Mutating a minibinder against a Bacillota macro domain-containing protein

Target, the macro domain-containing protein: MDIRFTNDNIFDVNAESIVYFTDNTLIGEKSNELIENAGERILETIQKLNGCPTGEVKIIPGYNLKQNYVFLSVLPEKIENKVEIELFKSLFNKLFILAEEYKISSFAIDVLYMQTIYGDNYIRLLNNIVRSTDMKYNDYTIYMSKEIN

Starting binder, the first template: MSEPEKQLKELLRQFGLDVNDPTVKKLFRKLGNDASINLFMHVFQEKVKTPEEAKKFVKDFVKGTSELDKLAGDDDDQ

In silico complex, binder last:
């Protein structure tokens, strides 16, 4: 697993896919930026999914995005118990299973959103994923897209 | 020792941390691999400006990671 850091907007990252974090409806305010960048057709596709449970991932085409695929991903809003941390881990396990199925090997991850909802814990949670999955996904490139002051 | 591990040890020394301290040793156990070390080092360099901040950041990271590991049932440091 090759970890790279970028100050670029996530939609400008040269990766095959975006890991995009949003709410259970998939069409809430958090998804507005995605729809604006991908074009109106992505909204129709998202609506047909009828939402997404917490800890789940759904893959869709990128449409007008630079990236070919979007992993619509719903994180737990907090991680304070075993169920919630297992939902967090399960999300990434399902993401990489889908990536294998679609032969996707590069990802742009919205770590700014993770920092917003988890605060200081976001780095520890990312470390948990990177530590636990490195041996399985050695060929993957992950771009950590974040805002740097 | 890997190149990322060597680089992080040198960085911690520059901020006045003792790499033989039990907390620093636990940090490297919790990071586990080079990809995790690189991730940690990047965030450390972004957030930490002083030796006091470095000590707090490492301590808080180790404590927080241990709490998450216990929550998940993964803590092997009994």
């Amino acid at each position: 697993m090759d970890i790279r850091f970028t100050n670029d907007n996530i939609f400008d990252v040269n990766a095959e896919s975006i890991v995009y974090f949003t709410d259970n409806t998939l069409i809430g305010e958090k998804s507005n930026e995605l729809i604006e960048n991908a074009g109106e057709r992505i909204l129709e596709t998202i609506q047909k999914l009828n939402g997404c449970p917490t800890g789940e991932v759904k893959i869709i085409p990128g449409y007008n995005l630079k990236q070919n695929y979007v992993f619509l991903s719903v994180l737990p809003e907090k991680i304070e118990n075993k169920v919630e941390i297992e939902l967090f881990k399960s999300l990434f396990n399902k993401l990489f299973i889908l990536a294998e199925e679609y032969k996707i090997s590069s990802f742009a991850i919205d770590v700014l959103y993770m920092q917003t909802i988890y605060g200081d814990n976001y780095i520890r949670l990312l470390n948990n994923i990177v530590r636990s999955t490195d041996m399985k996904y050695n060929d993957y490139t992950i771009y950590m897209s974040k805002e740097i002051n | 020792m890997s190149e990322p591990e060597k680089q992080l040890k040198e960085l911690l020394r520059q901020f006045g941390l003792d790499v033989n301290d039990p907390t620093v040793k636990k940090l490297f156990r919790k990071l586990g691999n080079d990809a995790s070390i690189n991730l940690f080092m990047h965030v450390f360099q972004e957030k930490v400006k002083t030796p006091e901040e470095a000590k707090k950041f490492v301590k808080d990271f180790v404590k927080g990671t241990s709490e998450l590991d216990k929550l998940a049932g993964d803590d092997d440091d009994q």

All structures and binding outcomes here were computed, and none was measured.

1. The first variant was L31Y/T65W/L68M. Binder Leu31 and Thr65 only grazed the target near Arg131, while Leu68 lay against target Ile85, Arg124 and Leu125. Once these mutations were introduced, the predicted interaction weakened sharply. No reliable binding arrangement emerged, so the contacts offered no explanation, and the template stayed.

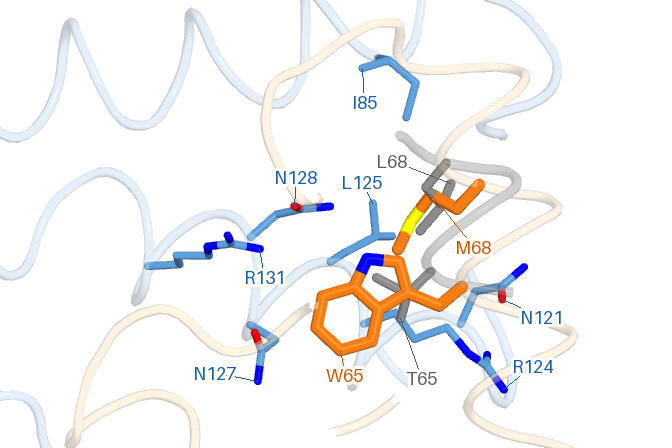
L68M and T65W near target Ile85, Arg124, Leu125 and Arg131, with old side chains gray, new ones orange and target residues blue. These views use one predicted model apiece and draw its polar contacts as dashes; the text follows the consensus of the predictions, so the two can differ.

2. L31N/D60K/L68M/D69S changed Leu31 and Leu68 again, along with Asp60, which had a backbone hydrogen bond with target Arg124, and Asp69, which paired with target Arg131. Predicted binding deteriorated badly, and the variant could not be placed with confidence. Removing acids and adding a lysine beside target arginines may have been unfavorable.

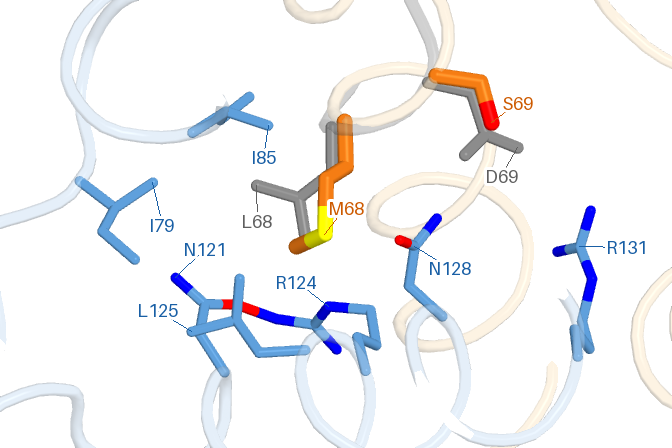
L68M and D69S near target Ile85, Arg124, Leu125 and Arg131.

3. In N33R/H42G/K63E, binder Asn33 had rested on target Asp134, His42 had touched target Phe5 and hydrogen-bonded to Lys146, and Lys63 had no lasting target contact. This was probably a better binder, and it became the template. Arg33 formed a salt bridge with Asp134 and also lay along target Arg131 and Met135. Gly42 only brushed Phe5, which binder Val43 now reached, while Leu39 traded target Phe5 and Ile123 for Ile3. The new charge pair was a plausible source of the gain, though it was not tested alone.

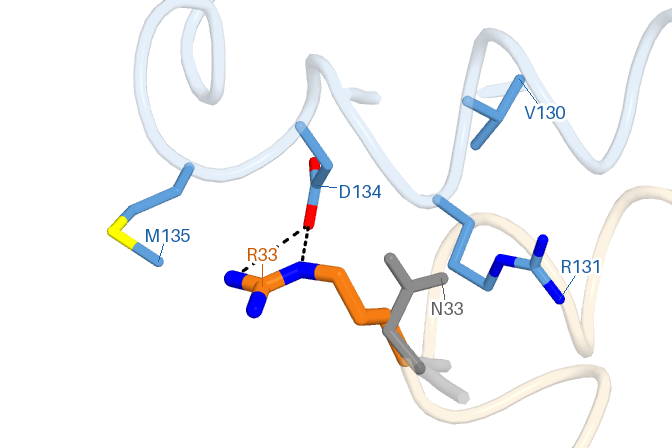
N33R beside target Arg131, Asp134 and Met135.

4. Next came K30Y/L31T/F61W. Binder Lys30 had backbone hydrogen bonds with target Asn127 and Arg131, Leu31 skimmed the same pair, and Phe61 sat against target Ile123, Arg124 and Asn127. The short version: likely worse binding, so the template stayed. Trp61 found no new partners, Thr31 lost steady contact, and Tyr30 kept only the Asn127 bond. Binder Arg33 also lost its salt bridge and Asp60 its bond with Arg124, suggesting that polar contacts had been given up for little return.

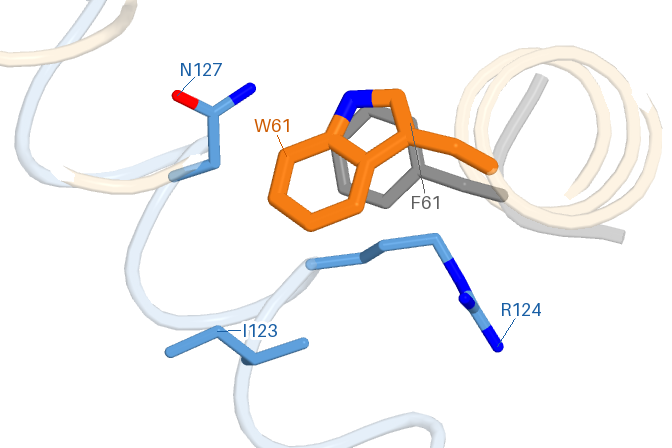
F61W against target Ile123, Arg124 and Asn127.

5. R33K/V43I/F61I altered the binder arginine paired with target Asp134, the valine on target Phe5 and Ile123, and the phenylalanine on target Ile123, Arg124 and Asn127. This variant was predicted to grip the target far worse and was dropped. It gave no dependable pose. Each mutation preserved charge or hydrophobicity, so side-chain shape may have mattered.

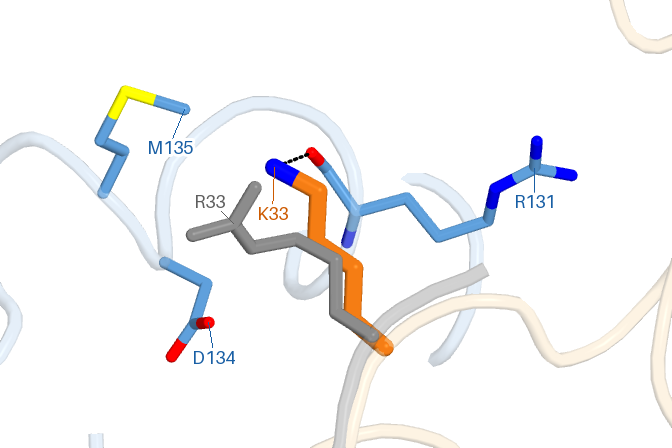
R33K near target Arg131, Asp134 and Met135.

6. L31K/R33L/V43I revisited binder Leu31, at the fringe by target Asn127 and Arg131, Arg33 on target Asp134, and Val43 on target Phe5 and Ile123. The modelled interaction became much weaker, and the template was kept. The placement was uncertain, but leucine could not have formed the Asp134 salt bridge. V43I had now appeared in two losing variants, though never alone.

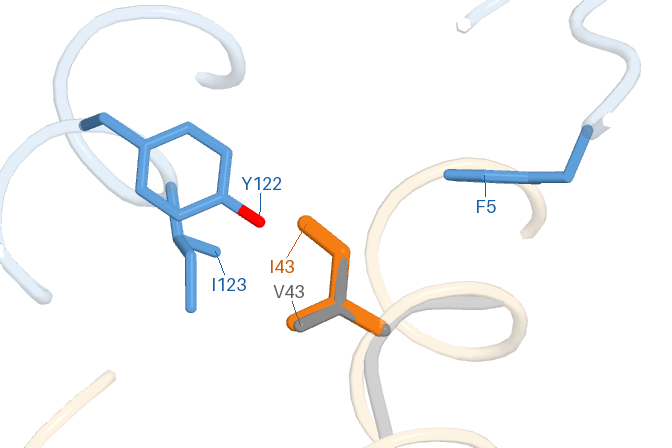
V43I near target Phe5, Tyr122 and Ile123.

7. A35F/G64K/A72F enlarged three small binder residues: Ala35 against target Met1 and Asp134, Gly64 just in reach of target Arg124, and Ala72 on target Ile85. Computed binding fell steeply, and the variant was set aside. Phe35 reached target Ile3, Phe5, Leu126 and Val130, among others, Lys64 met Asn121, and Phe72 spread across Ile85, Phe88 and Leu125. However, the binder shifted and Lys30 lost its backbone hydrogen bonds. The rings may have found room only by displacing it.

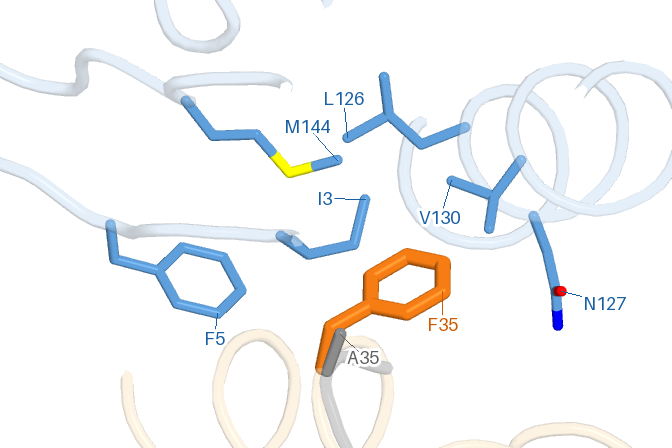
A35F among target Ile3, Phe5, Leu126 and Val130, with the old binder laid onto the new pose.

8. A35F/S36A/L39M/A72M changed the same two alanines, plus binder Ser36, hydrogen-bonded to target Asn127, and Leu39, which lay on target Ile3, Leu126 and Asn127. This was probably a much worse binder, so the template stood. No trustworthy complex was obtained. Losing the serine hydroxyl and crowding the alanine sites were both possible causes.

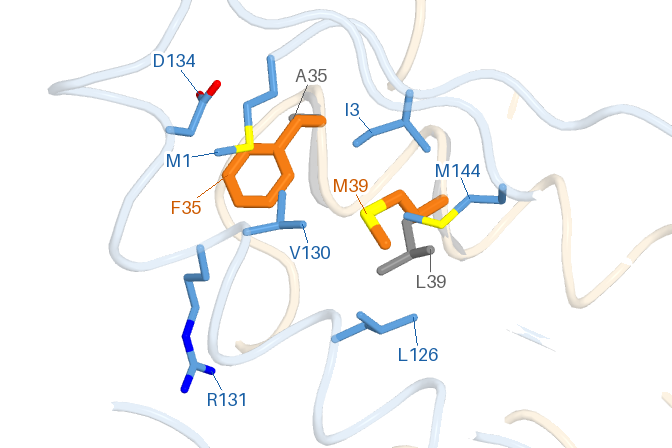
L39M and A35F near target Met1, Ile3, Leu126 and Val130, with the variant laid onto the template's pose.

9. For E46K/K47R/L68Y, binder Glu46 had been paired with target Lys146, Lys47 had grazed target Gln115 and Tyr122, and Leu68 had covered target Ile85, Arg124 and Leu125. In short, binding was likely far worse, and nothing was carried forward. Yet Lys46 formed a salt bridge with target Glu147, Arg47 did so with Asp120 and Glu147, and Tyr68 hydrogen-bonded to Asn128. These gains did not explain the result, although the loss of the bridge between binder Arg33 and target Asp134 may have contributed.

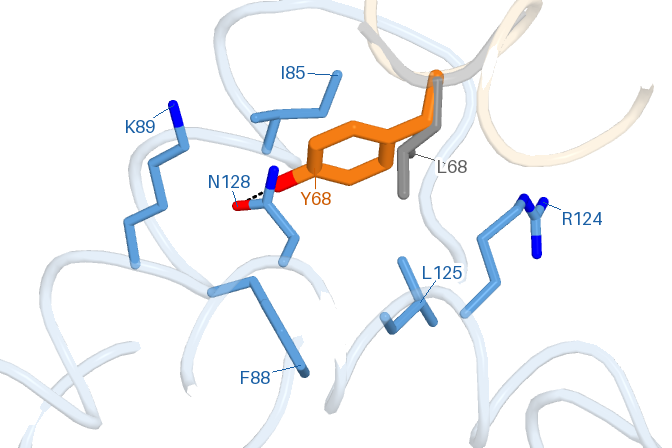
L68Y among target Ile85, Lys89, Leu125 and Asn128.

10. A35G/F40Y/T65Q involved binder Ala35, on target Met1 and Asp134, and two marginal contacts, Phe40 by target Ile123 and Thr65 by target Arg124, Asn127 and Arg131. The expected grip was much poorer, leaving the template in place. The pose was too uncertain to interpret, though glycine might have destabilized the binder's third helix.

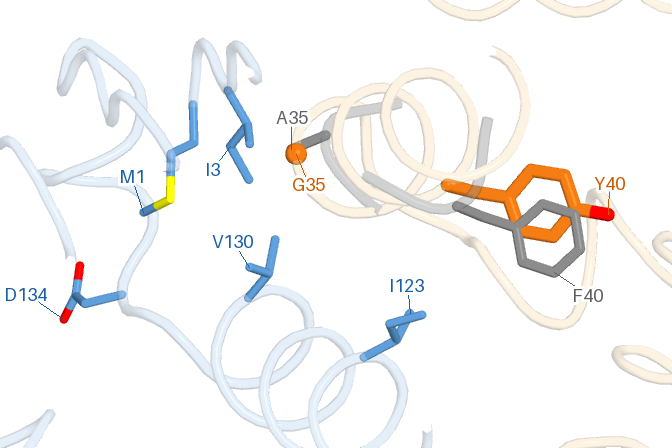
A35G and F40Y near target Met1, Ile3, Ile123 and Asp134.

11. F61Y/L68I/L71V changed binder Phe61 on target Ile123, Arg124 and Asn127, Leu68 on target Ile85, Arg124 and Leu125, and Leu71 on target Glu80, Asn81 and Ile85. With these in place, the predicted interaction weakened greatly, and the variant was discarded. It had no well-defined placement. Isoleucine and valine branch close to the backbone, which may have suited the fifth helix less than leucine did.

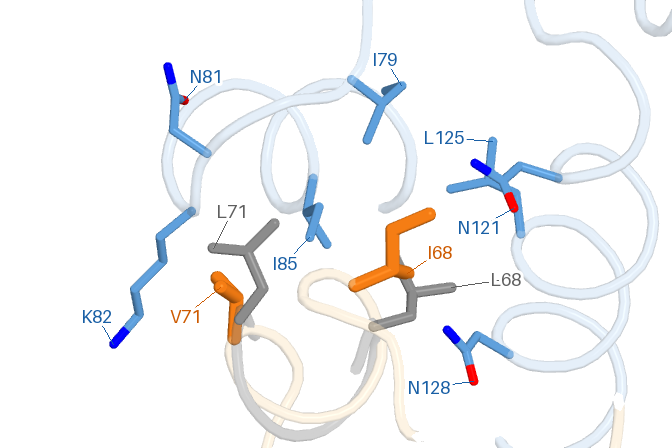
L68I and L71V near target Asn81, Ile85 and Leu125.

12. S36W/L39A/F61E replaced three binder residues around target Asn127: Ser36 hydrogen-bonded to it, Leu39 also touched Ile3 and Leu126, and Phe61 also touched Ile123 and Arg124. Modelled binding deteriorated severely, so the template remained. No convincing complex emerged. Removing two hydrophobic contacts while putting a large ring in place of serine plausibly spoiled the fit.

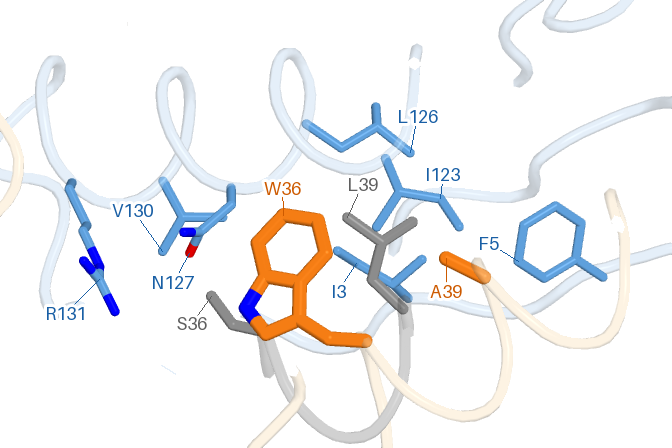
S36W and L39A near target Ile3, Leu126, Asn127 and Val130.

13. In R33Y/A35Y/L39E/L71M, binder Arg33 and Ala35 had both met target Asp134, Leu39 had touched target Ile3, Leu126 and Asn127, and Leu71 had rested on target Glu80, Asn81 and Ile85. This was probably a far poorer binder and was not kept. The pose moved, leaving Tyr33 against Asn127 without a salt bridge. Tyr35 reached target Ile3, Phe5 and Val130, Glu39 paired with Lys146, and Met71 traded Ile85 for Ile79. As in variant 7, a ring at position 35 accompanied a shift and the loss of binder Lys30's hydrogen bonds, hinting at limited room.

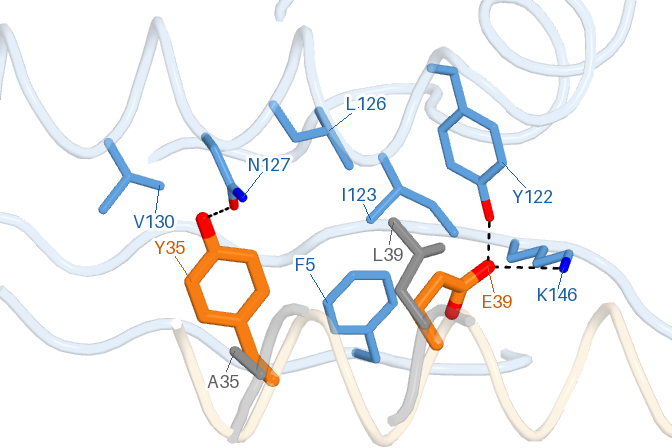
L39E and A35Y near target Phe5, Tyr122, Asn127 and Lys146, with the old binder laid onto the new pose.

14. K30S/A35V/L39Y changed binder Lys30, with its backbone bonds to target Asn127 and Arg131, Ala35 on target Met1 and Asp134, and Leu39 on target Ile3, Leu126 and Asn127. The upshot was likely much worse binding, with no change of template. Ser30 kept only the Arg131 bond, Val35 touched target Met1 and Val130, and Tyr39 extended to Phe5, Ile123 and Met144. Binder Arg33 exchanged its Asp134 salt bridge for hydrogen bonds to the target backbone, so the added bulk may have disturbed that pairing.

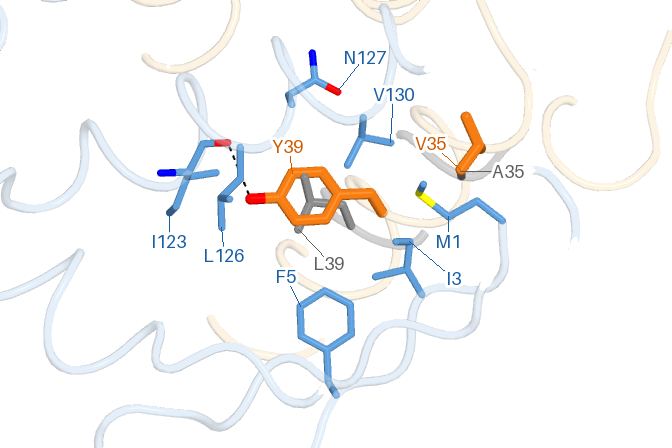
L39Y and A35V among target Met1, Ile3, Phe5, Ile123 and Val130.

15. A35D/F57K/A72F altered binder Ala35 beside target Met1 and Asp134, Phe57 at the edge of target Ile123, and Ala72 on target Ile85. The computed hold on the target was far weaker, and the variant was dropped. Its position could not be established. Asp35 might have been repelled by Asp134, and losing Phe57 might have loosened the binder's own fold.

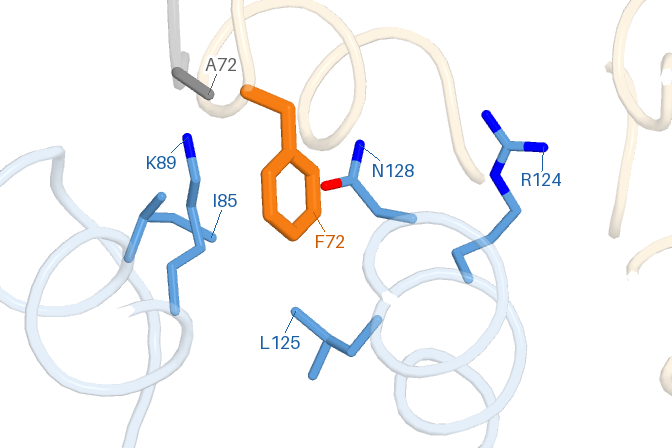
A72F near target Ile85, Lys89, Leu125 and Asn128.

16. L31A/S36Q/E46I/D74I changed binder Leu31, which skimmed target Asn127 and Arg131, Ser36, hydrogen-bonded to Asn127, and Glu46 and Asp74, paired with target Lys146 and Lys89 respectively. Once these were introduced, the predicted interaction strengthened, making this the new template. Gln36 hydrogen-bonded to both the side chain and backbone of Asn127 and lay along target Val130 and Arg131. Ile46 contacted target Phe5, Leu112 and Lys146, Ile74 settled on Arg124 and Leu125, and Ala31 only brushed Asn127. Added hydrophobic contact and glutamine's longer reach may have outweighed the lost salt bridges, but no mutation could be credited individually.

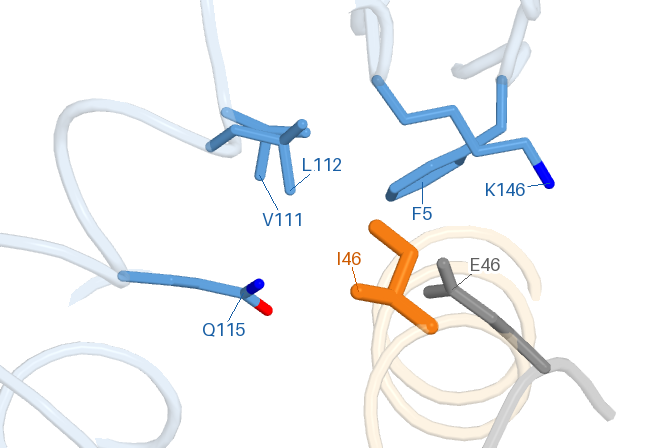
E46I beside target Phe5, Leu112 and Lys146.

Variant 16 was the best overall. It carried N33R/H42G/K63E and L31A/S36Q/E46I/D74I, had a confidently modelled interface, and was predicted to bind far better than the starting design.

Final binder: MSEPEKQLKELLRQFGLDVNDPTVKKLFRKAGRDAQINLFMGVFQIKVKTPEEAKKFVKDFVEGTSELDKLAGIDDDQ

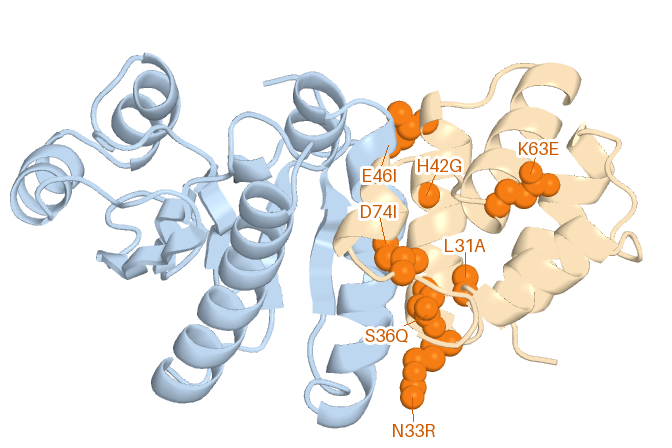
The whole final complex, with the target pale blue, the binder pale orange and side chains that differ from the start as orange spheres.

The predictions favored a binder with polar contacts along target Asn127, Arg131 and Asp134: the backbone of binder residue 30, glutamine at 36 and arginine at 33. Every variant that replaced that arginine or lost its salt bridge fared worse. Around target Phe5, Leu112, Ile123 and Leu126, they favored aliphatic side chains, namely binder Leu39, Val43 and Ile46, with Phe61 covering target Ile123 and Arg124. Binder Leu68, Ala72 and Ile74 served the patch around target Ile85 and Leu125, with Leu71 alongside at Asn81. In the final model, binder Lys47 also paired with target Asp120, and Asp69 with Arg124.

The predictions disfavored variants that replaced Ala35 or enlarged Ala72, and even conservative swaps at 39, 43, 61, 68 and 71 appeared only in losing combinations. Since mutations always came in groups, these are tendencies rather than rules for single positions. Bulky rings often added contacts without improving predicted binding, so the favored approach was to extend the interface with moderate side chains while preserving the pose and the Asp134 pairing.